Designing a minibinder for a GNAT family acetyltransferase from Erysipelotrichaceae

Target sequence: MKVMDWLFRREVLTDQEIDLIKVMEVKKEAGRNDVPSVVFEIREHGKHAAVGRCDLRMGMNEELYYAGQIGYTVYPMYRGHHYALKACRLLFQLAKQKYGMNSLIITCNPDNLPSRRTLEALGGELKAIVDVPKEHYLYQYGDVQKCIFEYHL

Starting binder: MVSARELVREVLRHLRENGDYAKAAELFLESGASYHHFFDFLSFAYRRGDEELEELVERAFERARRR

In silico complex, binder last:
């Protein structure tokens, strides 16, 4: 493992309202249908309690078109504080500045109004509402449609 | 290859025993599944209000930070 890989696992991103604490990096490996990814815990700035998680998936494939290139979950007791919105803004900066990404796809279920409001507030363009293919793992979880939002960084 | 249900039990047992999200994710990946499957599975559990899973994940993050 390179020293730089180790240091990036400890990286903290902050907007002085929240901290993103890196938990792990995932490298692309042959035999998996994935892309390199980085995973963060979301915390209020300067506090120890986790309020959620997020990740950045650095690439695209047929699964990620429906799953999106950013995932986030805010734990139930911490919802209503715009933590997902703030986390996504930090991830946009990371994607552009460190990883040279110029665009992102983020998705949500059409009936997930809080997530939909977050994606709209981020300035995303709703490109489509699409059916999830029945063979897709998200369909098996009960996600039958996705709103596809596109972002230019 | 184990079933998806057995894989979930294995991952949750490991989180419970080690309290280490990164290690649990690595074990999930060793099954041949893609990483975003693991993240999205846990997000699905949170949307359903699976309180036991939420607590396990939170504890794993807390233990990882203290190491």
């Amino acid at each position: 493992m390179k020293v730089m890989d180790w240091l990036f696992r400890r990286e903290v991103l902050t907007d002085q309202e929240i901290d993103l604490i890196k938990v792990m990096e995932v490298k692309k490996e042959a035999g998996r249908n994935d892309v390199p990814s980085v995973v963060f815990e979301i915390r209020e700035h300067g506090k120890h309690a986790a309020v959620g998680r997020c990740d950045l998936r650095m690439g695209m494939n047929e699964e990620l078109y429906y799953a999106g290139q950013i995932g986030y979950t805010v734990y139930p007791m911490y919802r209503g504080h715009h933590y997902a919105l703030k986390a996504c803004r930090l991830l946009f900066q990371l994607a552009k500045q460190k990883y040279g990404m110029n665009s992102l796809i983020i998705t949500c279920n059409p009936d997930n109004l809080p997530s939909r409001r977050t994606l709209e507030a981020l300035g995303g363009e709703l490109k489509a509402i699409v059916d999830v293919p029945k063979e897709h793992y998200l369909y098996q979880y009960g996600d039958v449609q996705k709103c596809i939002f596109e972002y230019h960084l | 290859m184990v079933s998806a249900r057995e894989l979930v039990r294995e991952v949750l047992r490991h989180l419970r025993e080690n309290g280490d999200y990164a290690k649990a994710a690595e074990l999930f990946l060793e099954s041949g599944a893609s990483y975003h499957h693991f993240f999205d599975f846990l997000s699905f559990a949170y949307r359903r209000g699976d309180e036991e899973l939420e607590e396990l994940v939170e504890r794993a993050f807390e233990r990882a930070r203290r190491r």

All structures and outcomes here are computed predictions, and none has been measured in an experiment.

1. Q: What do A33D, in a binder loop, and E54A, in helix 4, do to the starting design, our reference? A: Predicted binding is essentially unchanged, so the reference stays. Asp33 makes a backbone hydrogen bond to target Arg32, while Ala54 has no steady contact. The pose shifts, bringing salt bridges to target Arg53 but costing contacts elsewhere, and these changes may cancel.

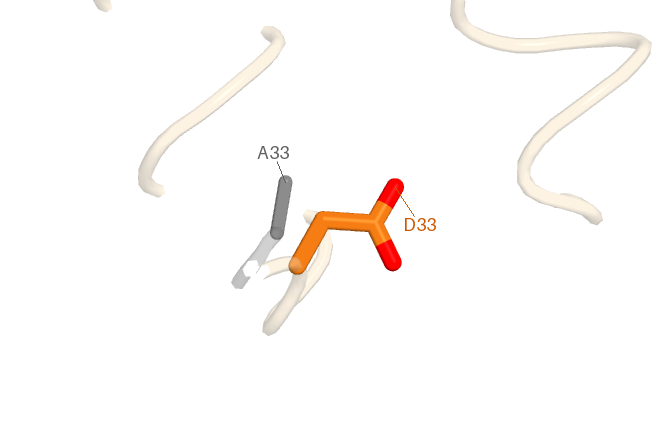
Close-up of A33D, with the old side chain gray and the new one orange; target residues, blue in these views, are too distant to appear here. In every panel, a dashed line is a polar contact in that particular model; the text goes by what most predictions agree on, which may be fewer bonds.

2. Q: How about V2K near the N-terminus, R5S in helix 1 and A33L in the loop? A: Predicted binding is stronger, and this becomes the reference. Ser5 hydrogen-bonds to target Gln140, where arginine had no steady partner. Leu33 makes a backbone hydrogen bond to target Arg32, and position 2 remains uninvolved. In the shifted pose, binder Val8 meets target Tyr137 and Gln140, so recruiting helix 1 may explain the gain.

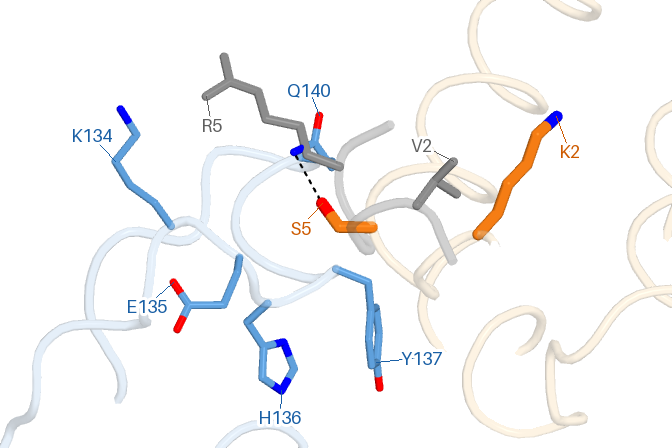
R5S and V2K, with the old binder laid onto the new pose, and target Lys134, Tyr137 and Gln140.

3. Q: What follows from H36F and F41N, both in helix 3? A: The pair underperforms badly in silico. No reliable pose emerges, so only the old contacts offer clues. His36 hydrogen-bonded to target Glu63, which a phenylalanine side chain cannot do, and Phe41 lay against target Tyr141, which small, polar asparagine would cover poorly. Either loss could be responsible.

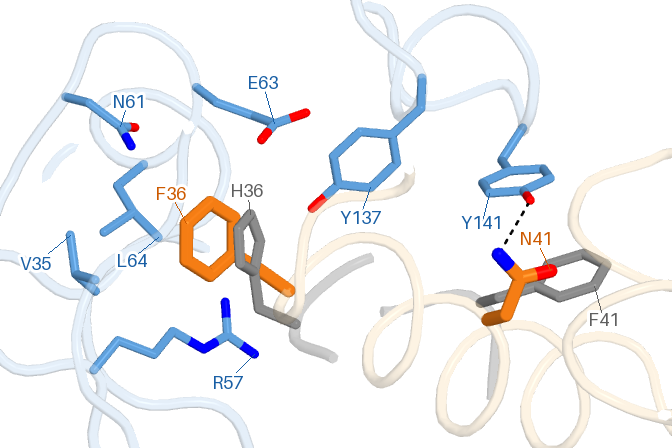
H36F and F41N, with target Arg57, Glu63, Tyr137 and Tyr141.

4. Q: What happens with V8K in helix 1 and F39D in helix 3? A: Predicted binding is far weaker, and the binder cannot be placed with confidence. Both substitutions put charges where hydrophobic side chains were packed: Val8 against target Tyr137, Gln140 and Tyr141, and Phe39 against the strands bearing target Arg53 to Asp55, Gly71 and Tyr72. Aspartate might also repel Asp55.

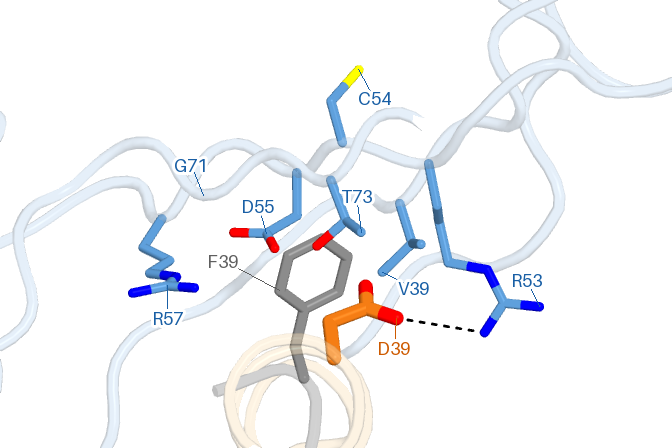
F39D, with target Arg53, Cys54, Asp55 and Gly71.

5. Q: How do S5Q and F39H fare at these two helices? A: They are predicted to diminish binding. Gln5 trades serine's hydrogen bond with target Gln140 for one to the backbone of target Lys134. His39 keeps most of phenylalanine's packing and adds hydrogen bonds to target Asp55 and Thr73. Those bonds may not repay the cost of burying a more polar ring, though Gln5 could also be at fault.

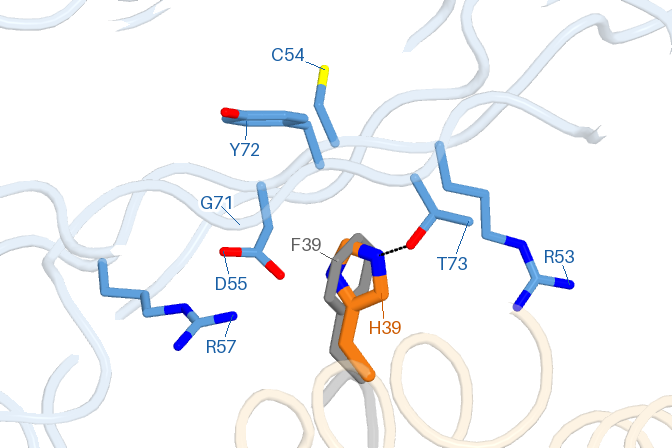
F39H, with target Arg53, Asp55, Tyr72 and Thr73.

6. Q: What about L7I in helix 1 with Y35Q at the start of helix 3? A: This design outperforms the reference in silico and replaces it. Gln35 retains tyrosine's packing on target Met24, Val26 and Val39, while its amide adds hydrogen bonds to target Ser37 and Asp55. Position 7 has no steady contact either way, making Gln35 the likelier contributor. Binder Arg9 and Leu12 also settle against target Gln140.

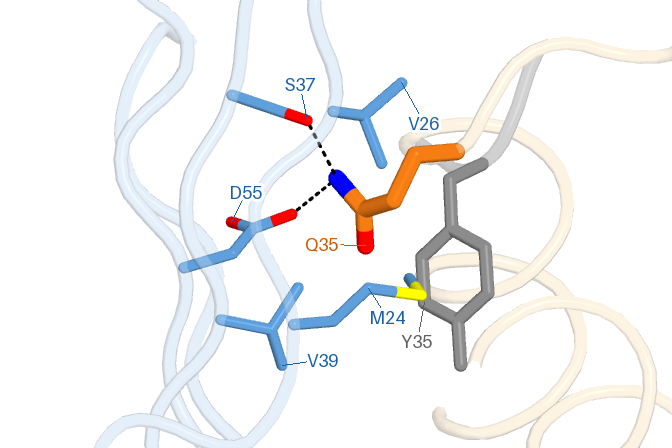
Y35Q, with target Met24, Val26, Ser37, Val39 and Asp55.

7. Q: Where do Q35I, F39Y and F41I, all in helix 3, take the design? A: Predicted binding becomes much weaker. Ile35 preserves the packing but cannot hydrogen-bond to target Ser37 and Asp55. Tyr39 loses target Cys54, Asp55, Gly71 and Tyr72, perhaps because its hydroxyl does not fit. Ile41 still touches target Tyr141, which points suspicion toward the other two.

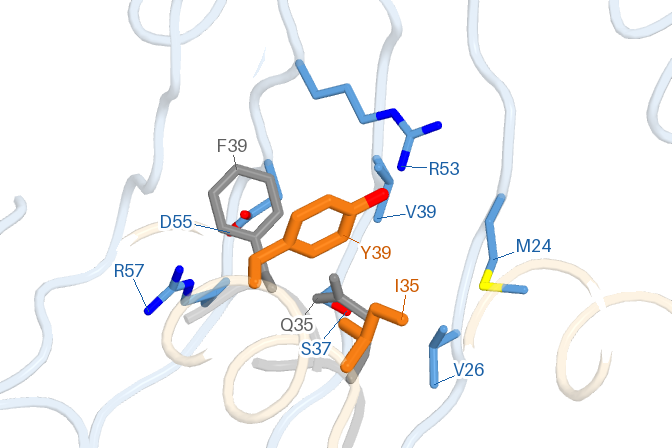
F39Y and Q35I, with target Ser37, Val39, Arg53 and Asp55.

8. Q: What if helix 3 takes Q35H, F39L and R47K? A: The combination underperforms in silico. His35 lacks glutamine's hydrogen bonds, and Leu39 no longer reaches target Val39 or Tyr72. Lys47 keeps the salt bridge to target Asp143 but drops arginine's hydrogen bond to the backbone of target Tyr141. Each replacement does only part of the old job, so the cost may be shared.

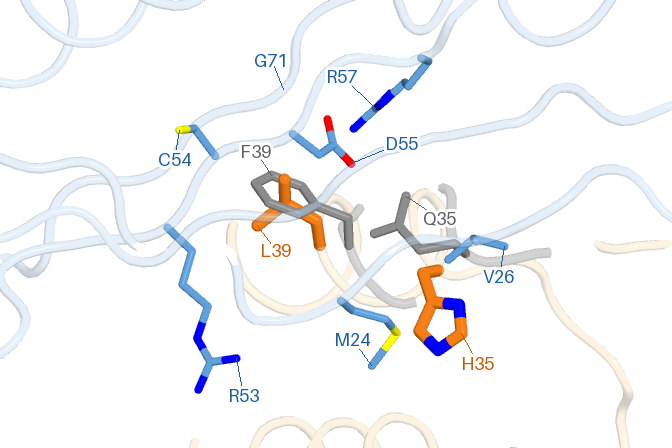
F39L and Q35H, with target Met24, Val26, Arg53 and Asp55.

9. Q: How does the same helix respond to H37N, D40E and L42Y? A: These are predicted to diminish binding sharply, leaving no trustworthy pose. His37 hydrogen-bonded to target Glu63, Asp40 formed a salt bridge with target Arg57 and a hydrogen bond with Tyr137, and Leu42 rested on target Arg53. Glutamate keeps the charge but adds length, which could upset that geometry, although its effect is not isolated.

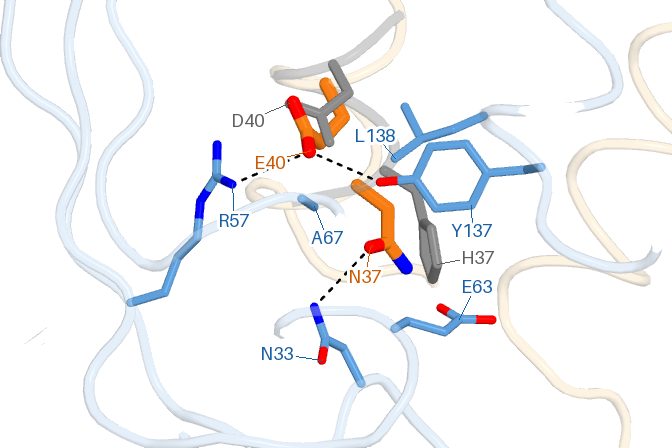
D40E and H37N, with target Arg57, Glu63, Tyr137 and Leu138.

10. Q: What comes of L12D in helix 1 and F61Q in helix 4? A: Predicted binding is much weaker. Asp12 gives up leucine's contact with target Gln140. Phe61 covered target Val23, Met24, Val39 and Arg53, whereas Gln61 touches only Met24, and the salt bridge from binder Glu58 to target Arg53 disappears. Removing hydrophobic surface on both flanks is a plausible cause.

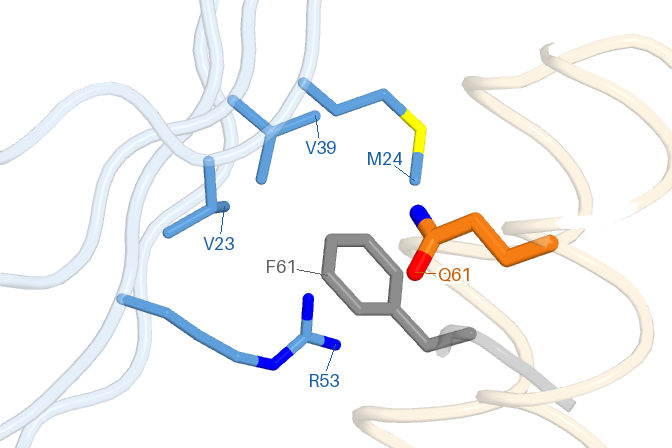
F61Q, with target Val23, Met24, Val39 and Arg53.

11. Q: What is the effect of Q35V and H37M, early in helix 3? A: The design underperforms by a wide margin in silico. Val35 still touches target Met24 and Val26 but loses the bonds to Ser37 and Asp55. Met37 stays against target Tyr137 and gains a backbone hydrogen bond to Tyr141, yet abandons Glu63. These polar target groups seem to need polar partners.

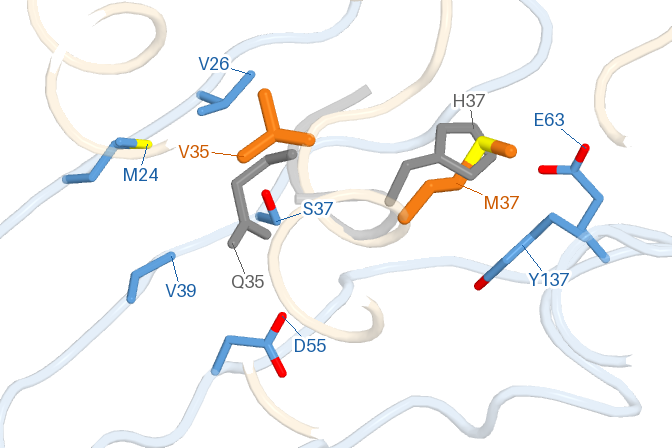
Q35V and H37M, with target Ser37, Asp55, Glu63 and Tyr137.

12. Q: How do V8I in helix 1, F28M in helix 2, S34A in the loop and S43I in helix 3 fare? A: They are predicted to boost binding, giving a new reference. Ile43 exchanges serine's hydrogen bond to target Thr73 for packing on Gly71 and Tyr72. Ala34 likewise gives up hydrogen bonds and rests on target Asp34. Ile8 keeps target Gln140 and Tyr141 while binder Ser5 takes up Tyr137, and Met28 has no steady contact. Better packing may outweigh the lost bonds, but no single substitution can be credited.

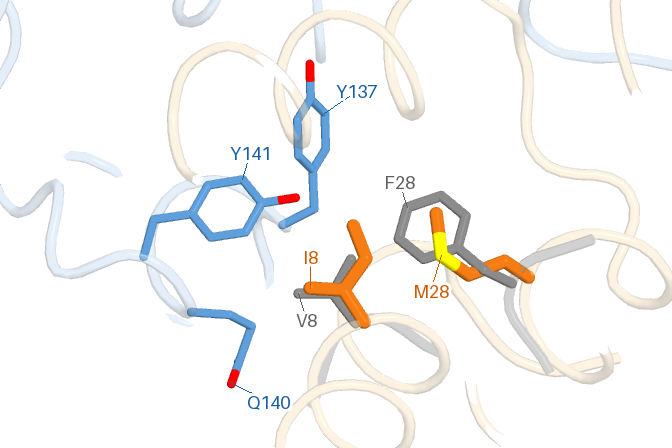
V8I and F28M, with target Tyr137, Gln140 and Tyr141.

13. Q: What do R48K in helix 3 and A64L in helix 4 bring? A: Predicted binding is stronger, and both are carried forward. Alanine only grazed target Met24, while the longer leucine lies against it, a natural hydrophobic pairing. Neither arginine nor lysine at position 48 engages the target steadily, so binder Leu64 is the more probable source.

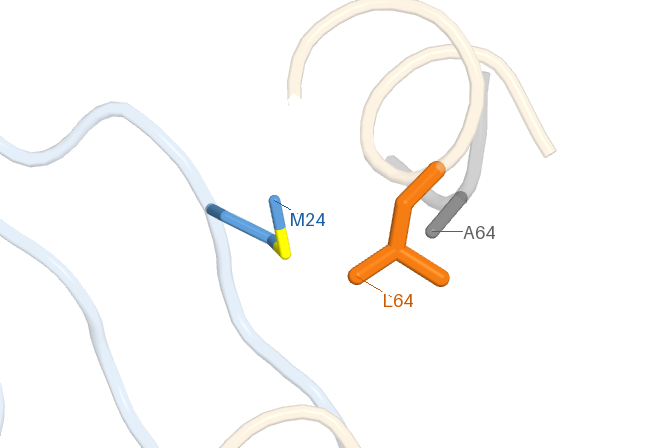
A64L, with target Met24.

14. Q: What happens when S5M joins Q35N and L42D in helix 3? A: The trio is predicted to diminish binding greatly, and no dependable pose is found. Methionine lacks the hydroxyl of Ser5, which was bonded to target Gln140 and the His136 backbone. The shorter Asn35 may not reach target Ser37 and Asp55. Asp42 might seem to suit target Arg53, but it removes leucine's packing there.

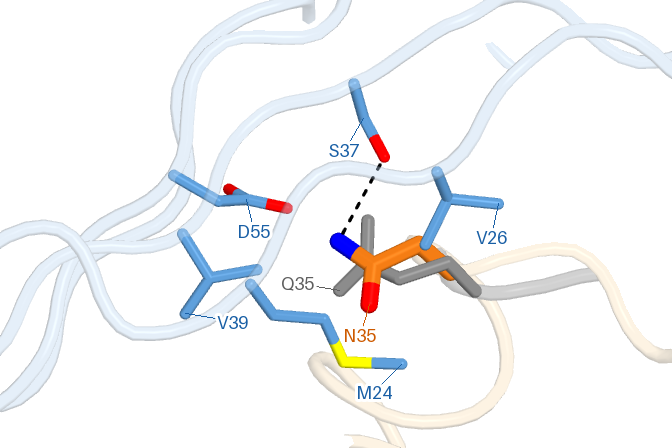
Q35N, with target Val26, Ser37, Val39 and Asp55.

15. Q: And Q35T, F41Y and L42A, along helix 3? A: In silico, they underperform severely. Thr35 touches only target Asp34, losing all of glutamine's partners, and Ala42 falls short of target Arg53. Tyr41 rests on target Tyr141 as phenylalanine did. The shortened side chains look the likelier cause, though helix 1 also loses contacts with target Tyr137 and Gln140.

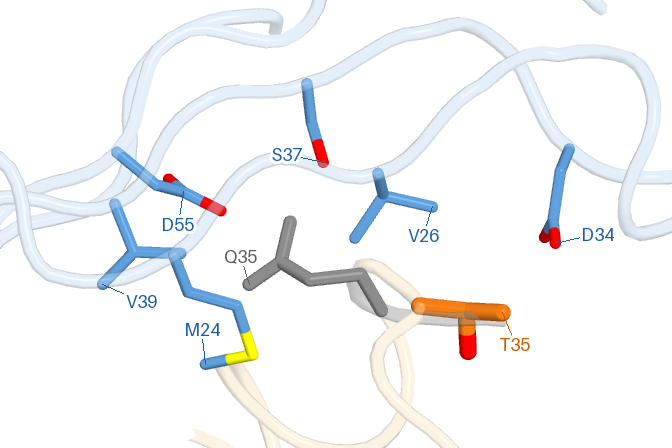
Q35T, with target Asp34, Ser37, Val39 and Asp55.

16. Q: What do I8L in helix 1 and F61A in helix 4 do? A: Predicted binding is far weaker. Leu8 leaves target Gln140 and Tyr141 for Tyr137. Ala61 scarcely reaches target Met24 and loses Val39, and binder Leu42 and Leu64 lose their contacts too. Together with step 10, this suggests that Phe61 supports the surrounding packing, although neither step changes it alone.

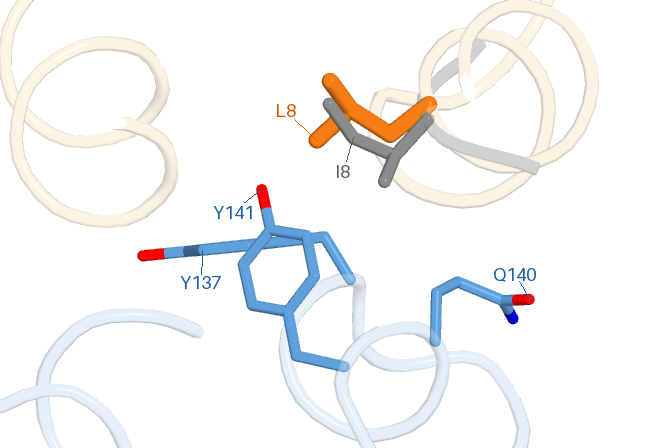
I8L, with target Tyr137, Gln140 and Tyr141.

17. Q: How about L33Q in the loop with H36Y in helix 3? A: The pair is predicted to diminish binding markedly. Gln33, like leucine, only brushes target Arg32. Tyr36 keeps histidine's partners and adds a hydrogen bond to target Asn61, so its own contacts do not explain the result. Binder Gln35 loses target Val39 and Asp55, hinting that the larger ring disturbs its neighbor.

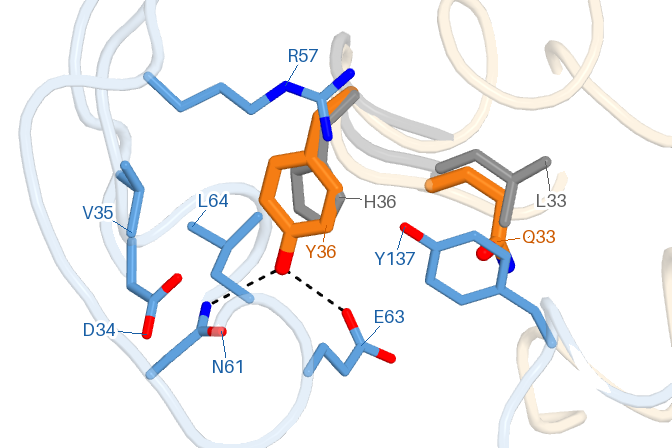
H36Y and L33Q, with target Arg57, Asn61, Glu63 and Tyr137.

18. Q: What results from I43Q, F44L and R47Q, late in helix 3? A: This design underperforms the reference in silico. Gln43 replaces packing on target Gly71 and Tyr72 with a hydrogen bond to the Tyr72 backbone, while Leu44 still touches target Tyr141. Neutral Gln47 loses both the salt bridge to target Asp143 and the bond to the Tyr141 backbone, which plausibly contributes to the decline.

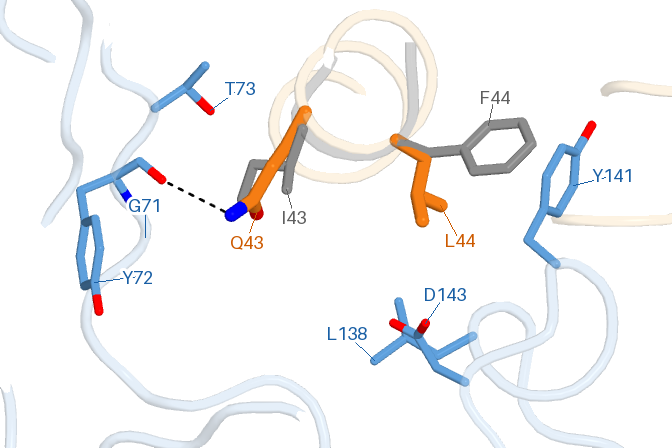
I43Q and F44L, with target Gly71, Tyr72, Tyr141 and Asp143.

The best design is the reference from step 13, which also carries the substitutions of steps 2, 6 and 12. Its modelled interface is confident, and its predicted binding is far stronger than at the start.

Final binder: MKSASEIIREVLRHLRENGDYAKAAELMLESGLAQHHFFDFLIFAYRKGDEELEELVERAFERLRRR

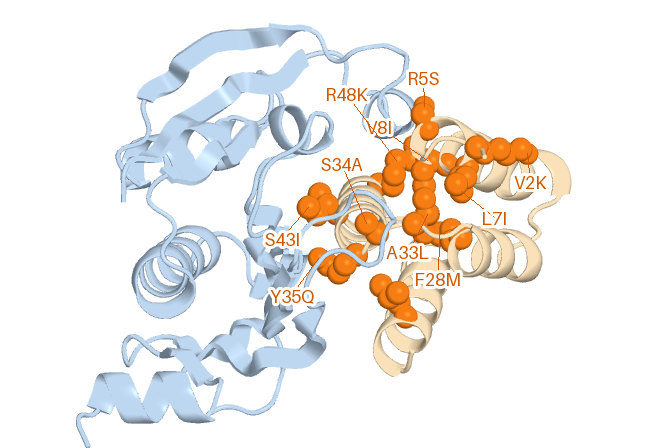
The final complex, with the target pale blue, the binder pale orange and side chains that differ from the start as orange spheres.

What does this target want? Allowing that substitutions always came in groups, the predictions favor an interface centered on binder helix 3. Its polar positions need both the chemistry and the reach: Gln35 for target Ser37 and Asp55, His36 and His37 for target Glu63, Asp40 for target Arg57, and Arg47 for target Asp143. Its hydrophobic positions supply packing: Phe39 and Ile43 near target Gly71 and Tyr72, Leu42 on target Arg53, and Phe41 and Phe44 on target Tyr141.

On the flanks, the predictions favor a small, polar Ser5 with hydrophobic Ile8 and Leu12 around target Gln140, bulky Phe61 and Leu64 over target Met24, and acidic Glu58 opposite target Arg53. They argue against charges at packed positions, shrinking Phe61, enlarging His36, and replacing Gln35 or Phe39, even with close relatives. An extra hydrogen bond alone does not ensure stronger predicted binding.